Q: How does a nanobody grip a site where greasy, aromatic side chains lie among charged ones? The target is a bacterial thioesterase domain-containing protein.

Target sequence: MKKFDVRFYRERVNTFPFVKLMGMRLLSAEGGKSVMACRIRPILRNSFGTLHGGVMGALVDMSVATAIRSVMPLSSRMTTVEYKVNFLKPVFSGTVTAYGTVQRLGSTIASGTVEIRNGEGEVVAFGSGTFYLYETEGAEGSPGIPGILSGKTGTKGGGRKRK

Starting nanobody: EVQLVESGGGLVQPGGSLTLSCAASGFTFSTAAMAWYRQAPGKKRELVAGVLEGGNTFYMDSVKGRFTISRDNAKNSVYLQMNSLRAEDTAVYYCAAYQAISVYNIDVYWGQGTLVTVSS

Predicted structure:
Amino acid sequence: MKKFDVRFYRERVNTFPFVKLMGMRLLSAEGGKSVMACRIRPILRNSFGTLHGGVMGALVDMSVATAIRSVMPLSSRMTTVEYKVNFLKPVFSGTVTAYGTVQRLGSTIASGTVEIRNGEGEVVAFGSGTFYLYETEGAEGSPGIPGILSGKTGTKGGGRKRK
Amino acid sequence: EVQLVESGGGLVQPGGSLTLSCAASGFTFSTAAMAWYRQAPGKKRELVAGVLEGGNTFYMDSVKGRFTISRDNAKNSVYLQMNSLRAEDTAVYYCAAYQAISVYNIDVYWGQGTLVTVSS
Repeated sequence: MKKFDVRFYRERVNTFPFVKLMGMRLLSAEGGKSVMACRIRPILRNSFGTLHGGVMGALVDMSVATAIRSVMPLSSRMTTVEYKVNFLKPVFSGTVTAYGTVQRLGSTIASGTVEIRNGEGEVVAFGSGTFYLYETEGAEGSPGIPGILSGKTGTKGGGRKRK
Repeated sequence: EVQLVESGGGLVQPGGSLTLSCAASGFTFSTAAMAWYRQAPGKKRELVAGVLEGGNTFYMDSVKGRFTISRDNAKNSVYLQMNSLRAEDTAVYYCAAYQAISVYNIDVYWGQGTLVTVSS
């Protein structure tokens, strides 16, 4: 099974509309670790001038997910089950950087943690995420419909090969 | 069914040129990122060039200035123009498609490959 190229994955992620909308950029994702930056634009701040907590939540979700993507099989899909954010310090401006780490990659469940740091290197938030892993009904690279049944089939893909 | 069909490979002398083509079907081409990979004998498959759905391109360092990737969404095709070919460019060249499903889930499809031989 061929791995996607990490450089191509980063470029691909950075073109997704939601990533662009939030002002986020994936800097790296390899070996179960990710680095994701978010520039704090005025539209991302709440009425008190601090970075909206929802943006921090998106960073937690995406940073853990991209770390997991870097070590999961191409035939596997993921969806978020839950994430949690602990807010430690308000952030007003500049850039925050999320450092994601896979903590467990099972056949059905993967989990990871994240630290979010400001431009001075201070941890301003931390969190975790849990993801449900499932196989598509096709061979490597085929689209599928997520569902409870696909999540119970184990770690290997179907029998189809790239044609 | 997804198909990627490469063509344009062959034997060429050092300094020569070739154009590789990849015709795609079975998926929405305009939303996919397209890439060329190559695999030389005894080596791992490596990314040569990519073009995103929005048209942004990138290249491995050793081919910058010599190779040009392009796409034609009307023809569901991606091309690799290879100029100033060298012996080290000898490889099987593969077309690949990255079809985004969501931010985190990506399908990858591969062609069968086309052989490029650069020899004097």

A: It has to cover the greasy surface without leaving buried charges unpaired. The structures and binding effects here, however plausible, are predicted rather than measured. Numbering is sequential along each chain, and each candidate is compared with its parent, the best design so far.

Q: The binder's Tyr104, in CDR3, hydrogen-bonds to target Asp61 and touches Met62, Ala65 and Met78. Would Y104R loosen its grip?

A: Yes, the predicted grip loosens, so the parent stays. No reliable pose emerges, but flexible, charged arginine probably suits this largely nonpolar pocket poorly.

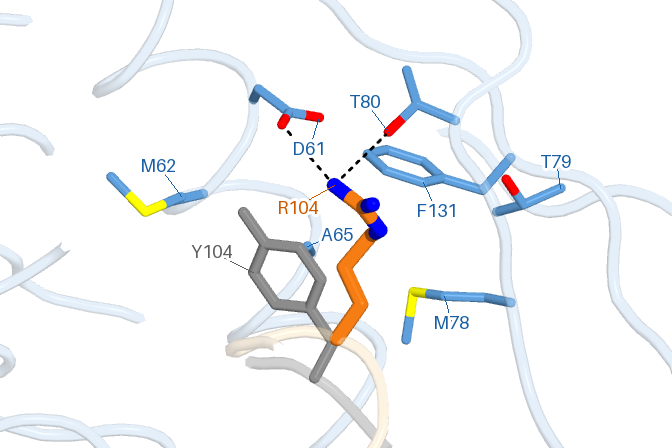
Y104R near target Asp61, Met62 and Met78, with the old side chain gray, the new orange and target residues blue. The close-ups each come from a single predicted structure, whose polar contacts are dashed; only those that persist from model to model count as bonds in the text.

Q: Binder Val103 touches target Phe16, while binder Asn105 meets target Arg77 and hydrogen-bonds to Met78's backbone. Do V103I and N105G together damage the interface?

A: Yes, predicted binding suffers greatly, and the pose is uncertain. Glycine may slacken the loop, though this pair cannot assign blame.

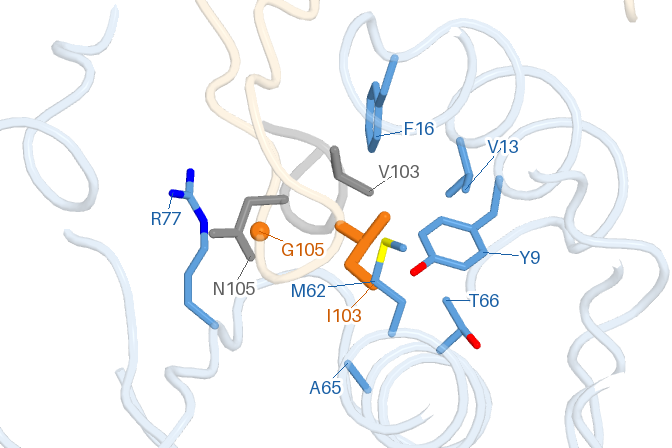
V103I and N105G beside target Phe16, Met62 and Arg77.

Q: Binder Leu52 rests on target Phe8, and binder Tyr98 on Phe4 and Phe8. What do L52S and Y98F do together?

A: Predicted binding strengthens, and this becomes the parent. The pose shifts: Ser52 makes only glancing contact, and Phe98 meets target Phe8 and Leu74. Binder Thr31 reaches target Arg12, while binder Asn56 and the Gly54 backbone hydrogen-bond to target Glu11. This reseating may explain the gain, which neither swap can claim alone.

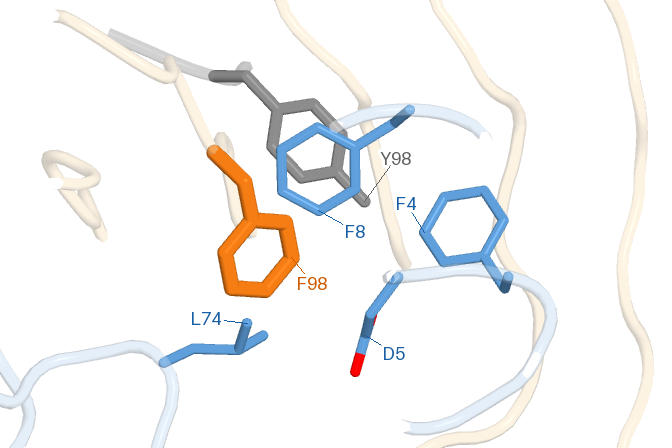
Y98F among target Phe4, Phe8 and Leu74.

Q: Would N105V cost grip, given the asparagine's contacts with target Arg77 and the Met78 backbone?

A: No, the modelled grip tightens, and the swap is kept. Val105 loses the hydrogen bond but stays against Arg77, and binder Val103 gains target Val13. Branched, nonpolar valine may steady the loop against the arginine's hydrocarbon stem.

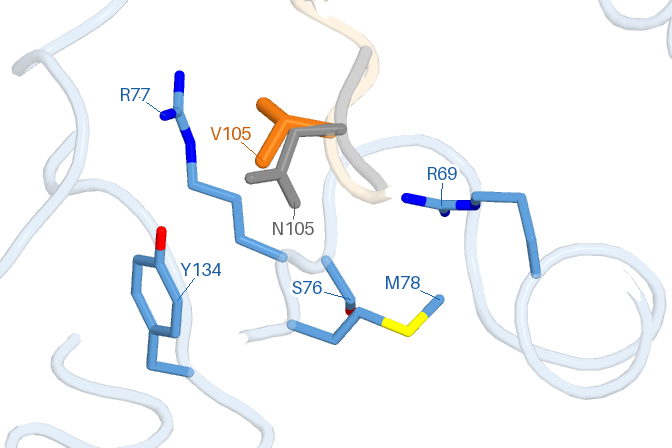
N105V beside target Arg69, Arg77 and Met78.

Q: Binder Val51 grazes target Phe4, and binder Val105 leans on Arg77. Is V51W with V105D harmful?

A: Yes, computed binding suffers badly. In a shifted pose, Trp51 skims target Phe8, while Asp105 keeps Arg77, forms a salt bridge with target Arg69 and bonds to Met78's backbone. Other contacts appear, but binder Thr31, Ala33 and Asn56 lose packing against the target's first helix, perhaps outweighing those gains.

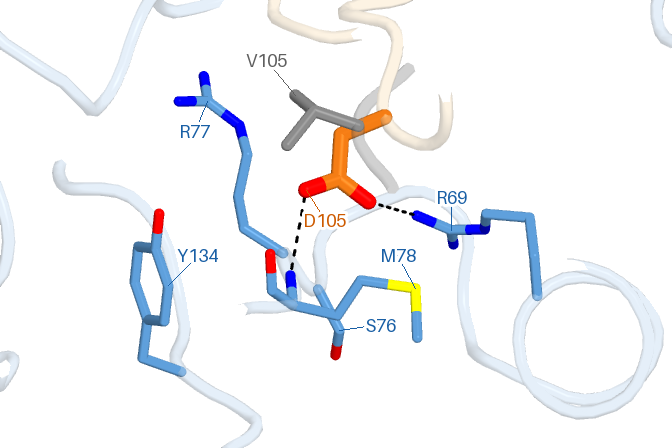
V105D with target Arg69, Arg77 and Met78.

Q: Binder Glu53 forms a salt bridge with target Arg12. What consequence does E53S have?

A: Binding is predicted to strengthen, making this the parent. Ser53 only brushes target Glu11, and binder Gly54 loses its bond there, but the backbone of binder Ala100 now hydrogen-bonds to Arg12. An exposed salt bridge can be worth little, and removing it may free the arginine for a better partner.

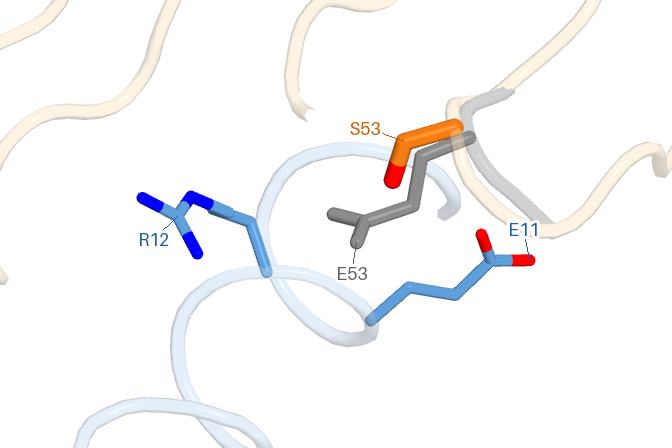
E53S near target Glu11 and Arg12.

Q: Binder Thr31 lies against target Arg12, and binder Ser102 skims target Tyr9 and Phe16. Would a candidate with T31S and S102M lose grip?

A: Yes, its predicted grip loosens sharply. With no dependable pose, lost threonine packing and crowding by methionine are only possibilities.

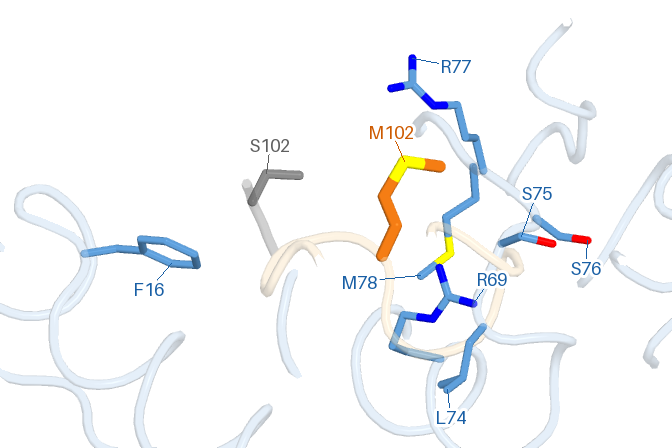
S102M laid onto the parent's pose, near target Phe16, Arg69 and Arg77.

Q: Binder Val103 touches target Val13, Phe16 and Met62, and its backbone bonds to Tyr9. Does V103I alone damage the interface?

A: No, predicted binding holds about level, and the parent stays. Isoleucine keeps those contacts, and binder Gly54 regains its bond to target Glu11. An extra methyl seems tolerated, which casts suspicion on N105G in the earlier pair, although that parent differs.

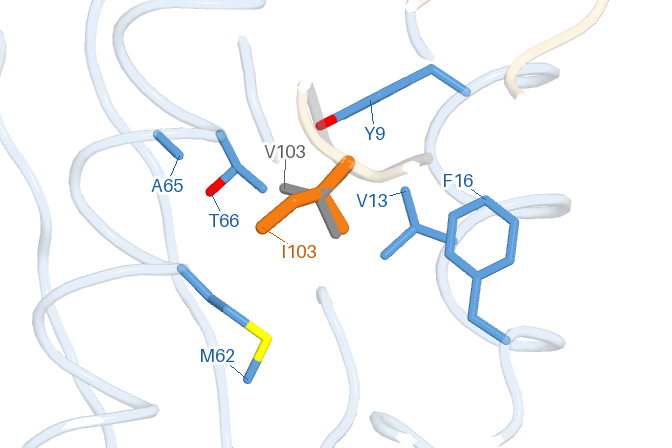
V103I among target Tyr9, Val13, Phe16 and Met62.

Q: Binder Met34 scarcely reaches target Phe4, while binder Phe98 contacts Phe8 and Leu74. What follows from M34W with F98V?

A: Computed binding weakens. Both new residues keep the same partners, and binder Trp110 gains target Ile145, but binder Ser52 loses Phe8. Valine may fill the space less well, or tryptophan may strain the nanobody's core.

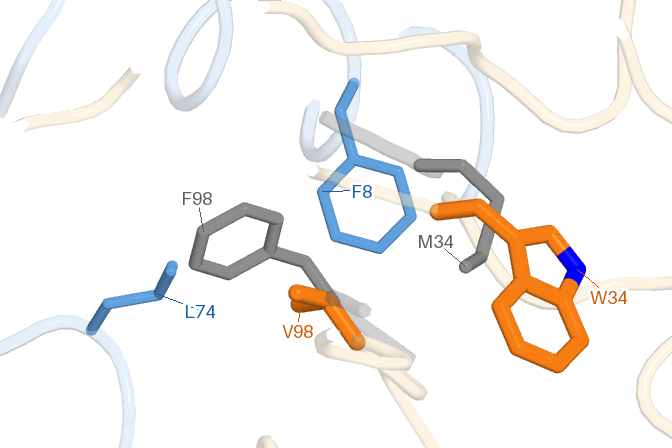
F98V and M34W with target Phe8 and Leu74.

Q: Binder Val103 sits by target Val13, Phe16 and Met62, and binder Ile106 against Phe8, Tyr9 and Arg69. Would V103L with I106Y loosen the hold?

A: Yes, the expected hold is far looser. No trustworthy pose shows why, though leucine's different branching or tyrosine's bulk could spoil a close fit.

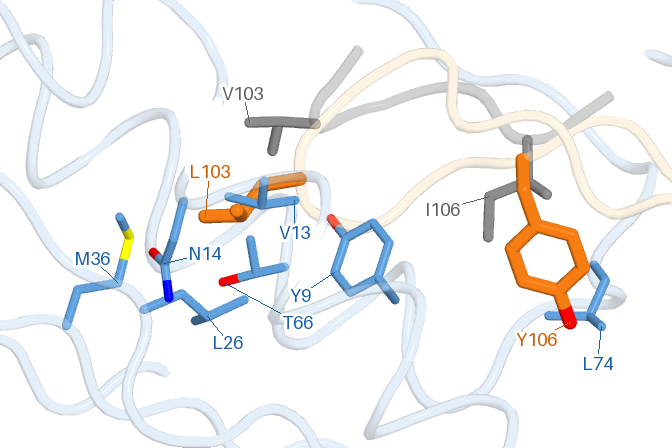
V103L and I106Y laid onto the parent's pose, near target Tyr9, Val13 and Leu74.

Q: Binder Gly54, in CDR2, hardly contacts target Glu11. Can you tell me whether G54H hurts?

A: It does, in the prediction. Histidine settles against Glu11, but binder Val103 loses target Phe16. The turn may need glycine's backbone freedom.

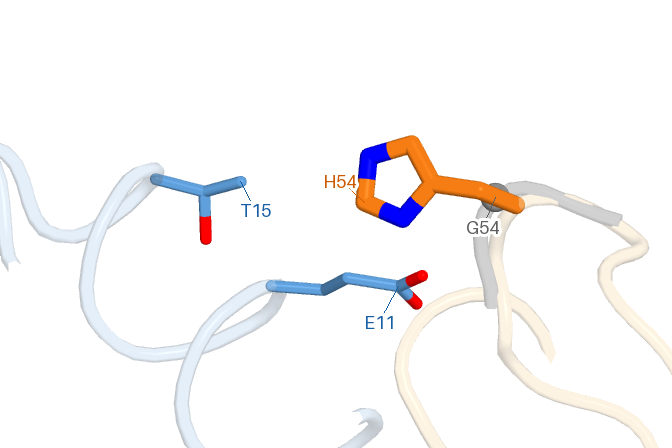
G54H near target Glu11 and Thr15.

Q: Binder Thr31, in CDR1, rests on target Arg12. How does T31W affect binding?

A: Modelled binding becomes much weaker. Tryptophan still meets Arg12, but binder Ser52 and Asn56 lose packing with target Phe8 and Arg7, respectively. The large ring may nudge CDR2 off the helix.

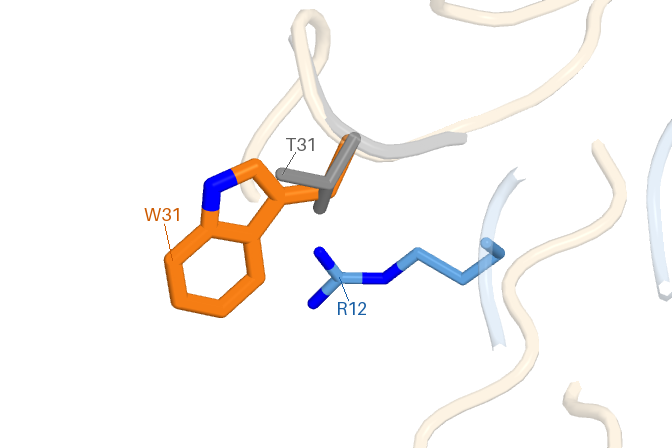
T31W beside target Arg12.

Q: Binder Val105 leans on target Arg77. Would V105D by itself lose grip?

A: Yes, the predicted grip loosens greatly, even without V51W. Aspartate keeps Arg77 and bonds to target Met78's backbone, but binder Tyr104 loses target Phe131. Asparagine makes that bond too and also trails valine, suggesting it does not repay stripping water from a polar group.

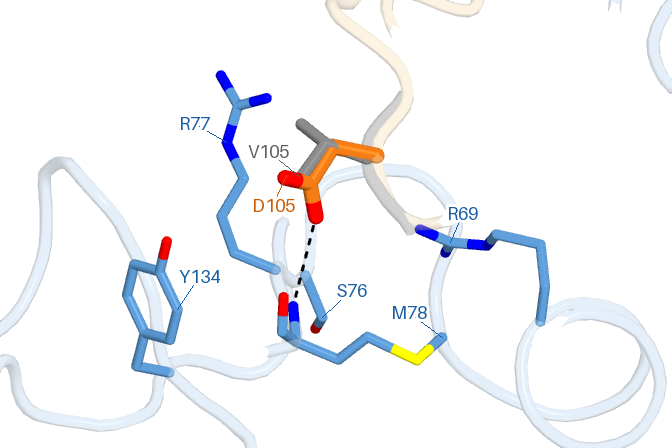
V105D near target Arg69, Arg77 and Met78.

Q: Binder Phe98 spans target Phe8 and Leu74. Does F98L damage the interface?

A: Yes, computed binding suffers. Leucine keeps Phe8 but loses Leu74, although binder Gly54 regains its bond to target Glu11. A phenyl ring probably fills this nonpolar gap better.

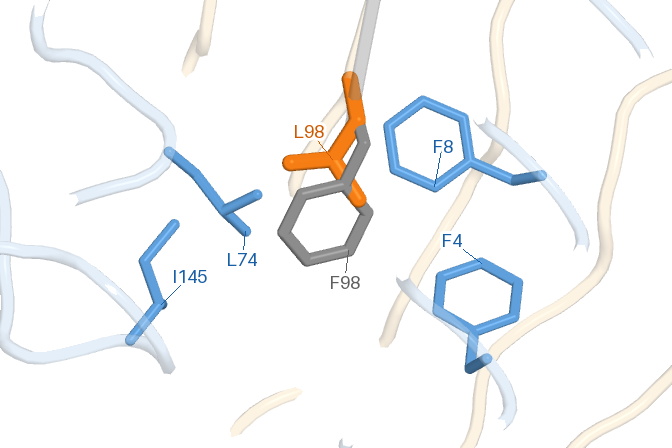
F98L among target Phe4, Phe8 and Leu74.

Q: Binder Gly50 just brushes target Phe4. What consequence does G50Y have?

A: Predicted binding becomes far weaker. Tyrosine meets target Asp5 and the pose shifts. Binder Phe98 gains Phe4, but binder Phe58 loses it, binder Ile106 loses target Phe8, and binder Ser52 loses its bond to target Glu11. There seems to be no room for a ring.

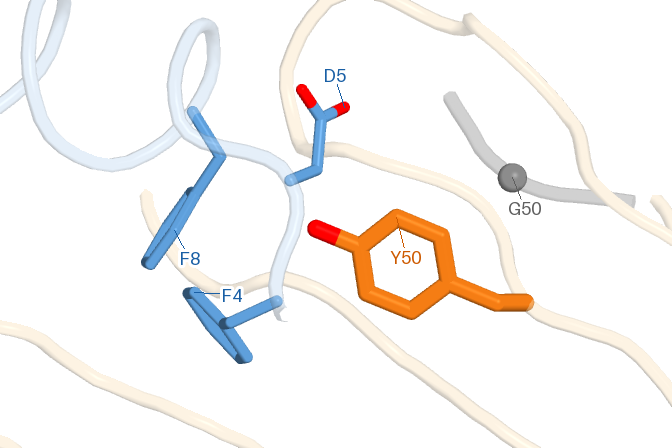
G50Y beside target Phe4, Asp5 and Phe8.

Q: Binder Ile106 nestles against target Phe8, Tyr9 and Arg69. If I106V were made, would it lose grip?

A: Yes, the modelled grip loosens severely. Valine keeps Tyr9 and Arg69 but misses Phe8, and binder Asn56, Phe98 and Val108 each lose packing too. Isoleucine's extra reach may help seat the whole interface.

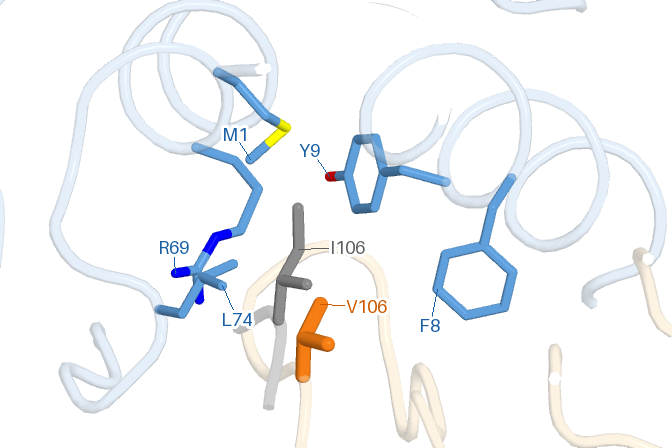
I106V among target Phe8, Tyr9 and Arg69.

Q: In the parent, binder Ser52 touches target Phe8 and hydrogen-bonds to Glu11. Is S52Y damaging?

A: Yes, binding is expected to suffer heavily. Tyrosine contacts target Phe4, Arg7 and Phe8, but neither it nor binder Asn56 bonds to Glu11. Bulk here, as perhaps with the starting leucine, may keep CDR2 from making those bonds.

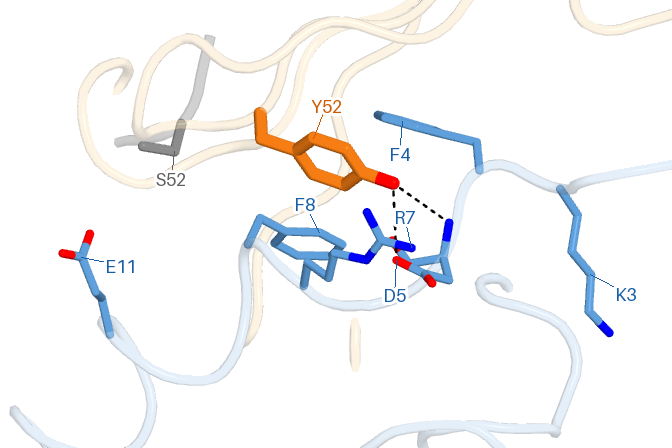
S52Y near target Phe4, Arg7, Phe8 and Glu11.

Q: Which candidate comes out best overall?

A: The one carrying L52S, E53S, Y98F and N105V. It is predicted to bind far better than the start, with a confidently modelled interface.

Its sequence: EVQLVESGGGLVQPGGSLTLSCAASGFTFSTAAMAWYRQAPGKKRELVAGVSSGGNTFYMDSVKGRFTISRDNAKNSVYLQMNSLRAEDTAVYYCAAFQAISVYVIDVYWGQGTLVTVSS

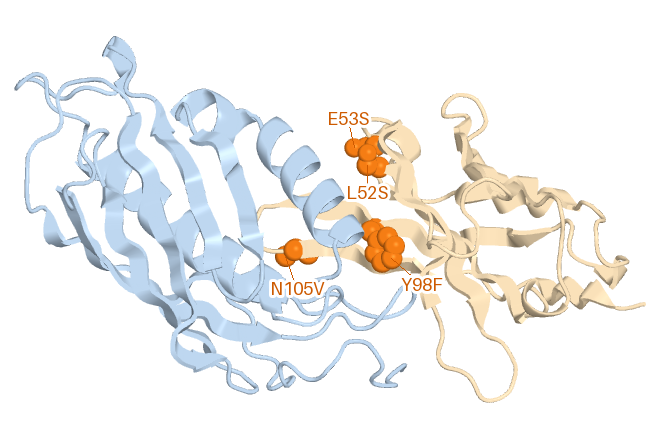
The whole final complex, with the target pale blue, the binder pale orange and side chains that differ from the start as orange spheres.

Q: What does this target want from a binder?

A: The predictions favor a closely fitted, mostly nonpolar CDR3. Binder Tyr104 supplies a ring for target Ala65, Met78 and Phe131, and a hydrogen bond to Asp61. Binder Phe98 and Ile106 cover target Phe8, and position 103 takes valine or isoleucine. Target Arg77 gets packing from binder Val105 and a salt bridge from binder Asp107, though the latter is never varied.

In CDR1 and CDR2, they favor small residues at 31, 50, 52, 53 and 54, apparently letting the binder approach target Glu11 and Arg12. They disfavor bulky rings there, arginine at 104, aspartate at 105, and smaller side chains at 98 or 106. An added hydrogen bond or salt bridge is no guarantee of better predicted binding when the surrounding fit suffers.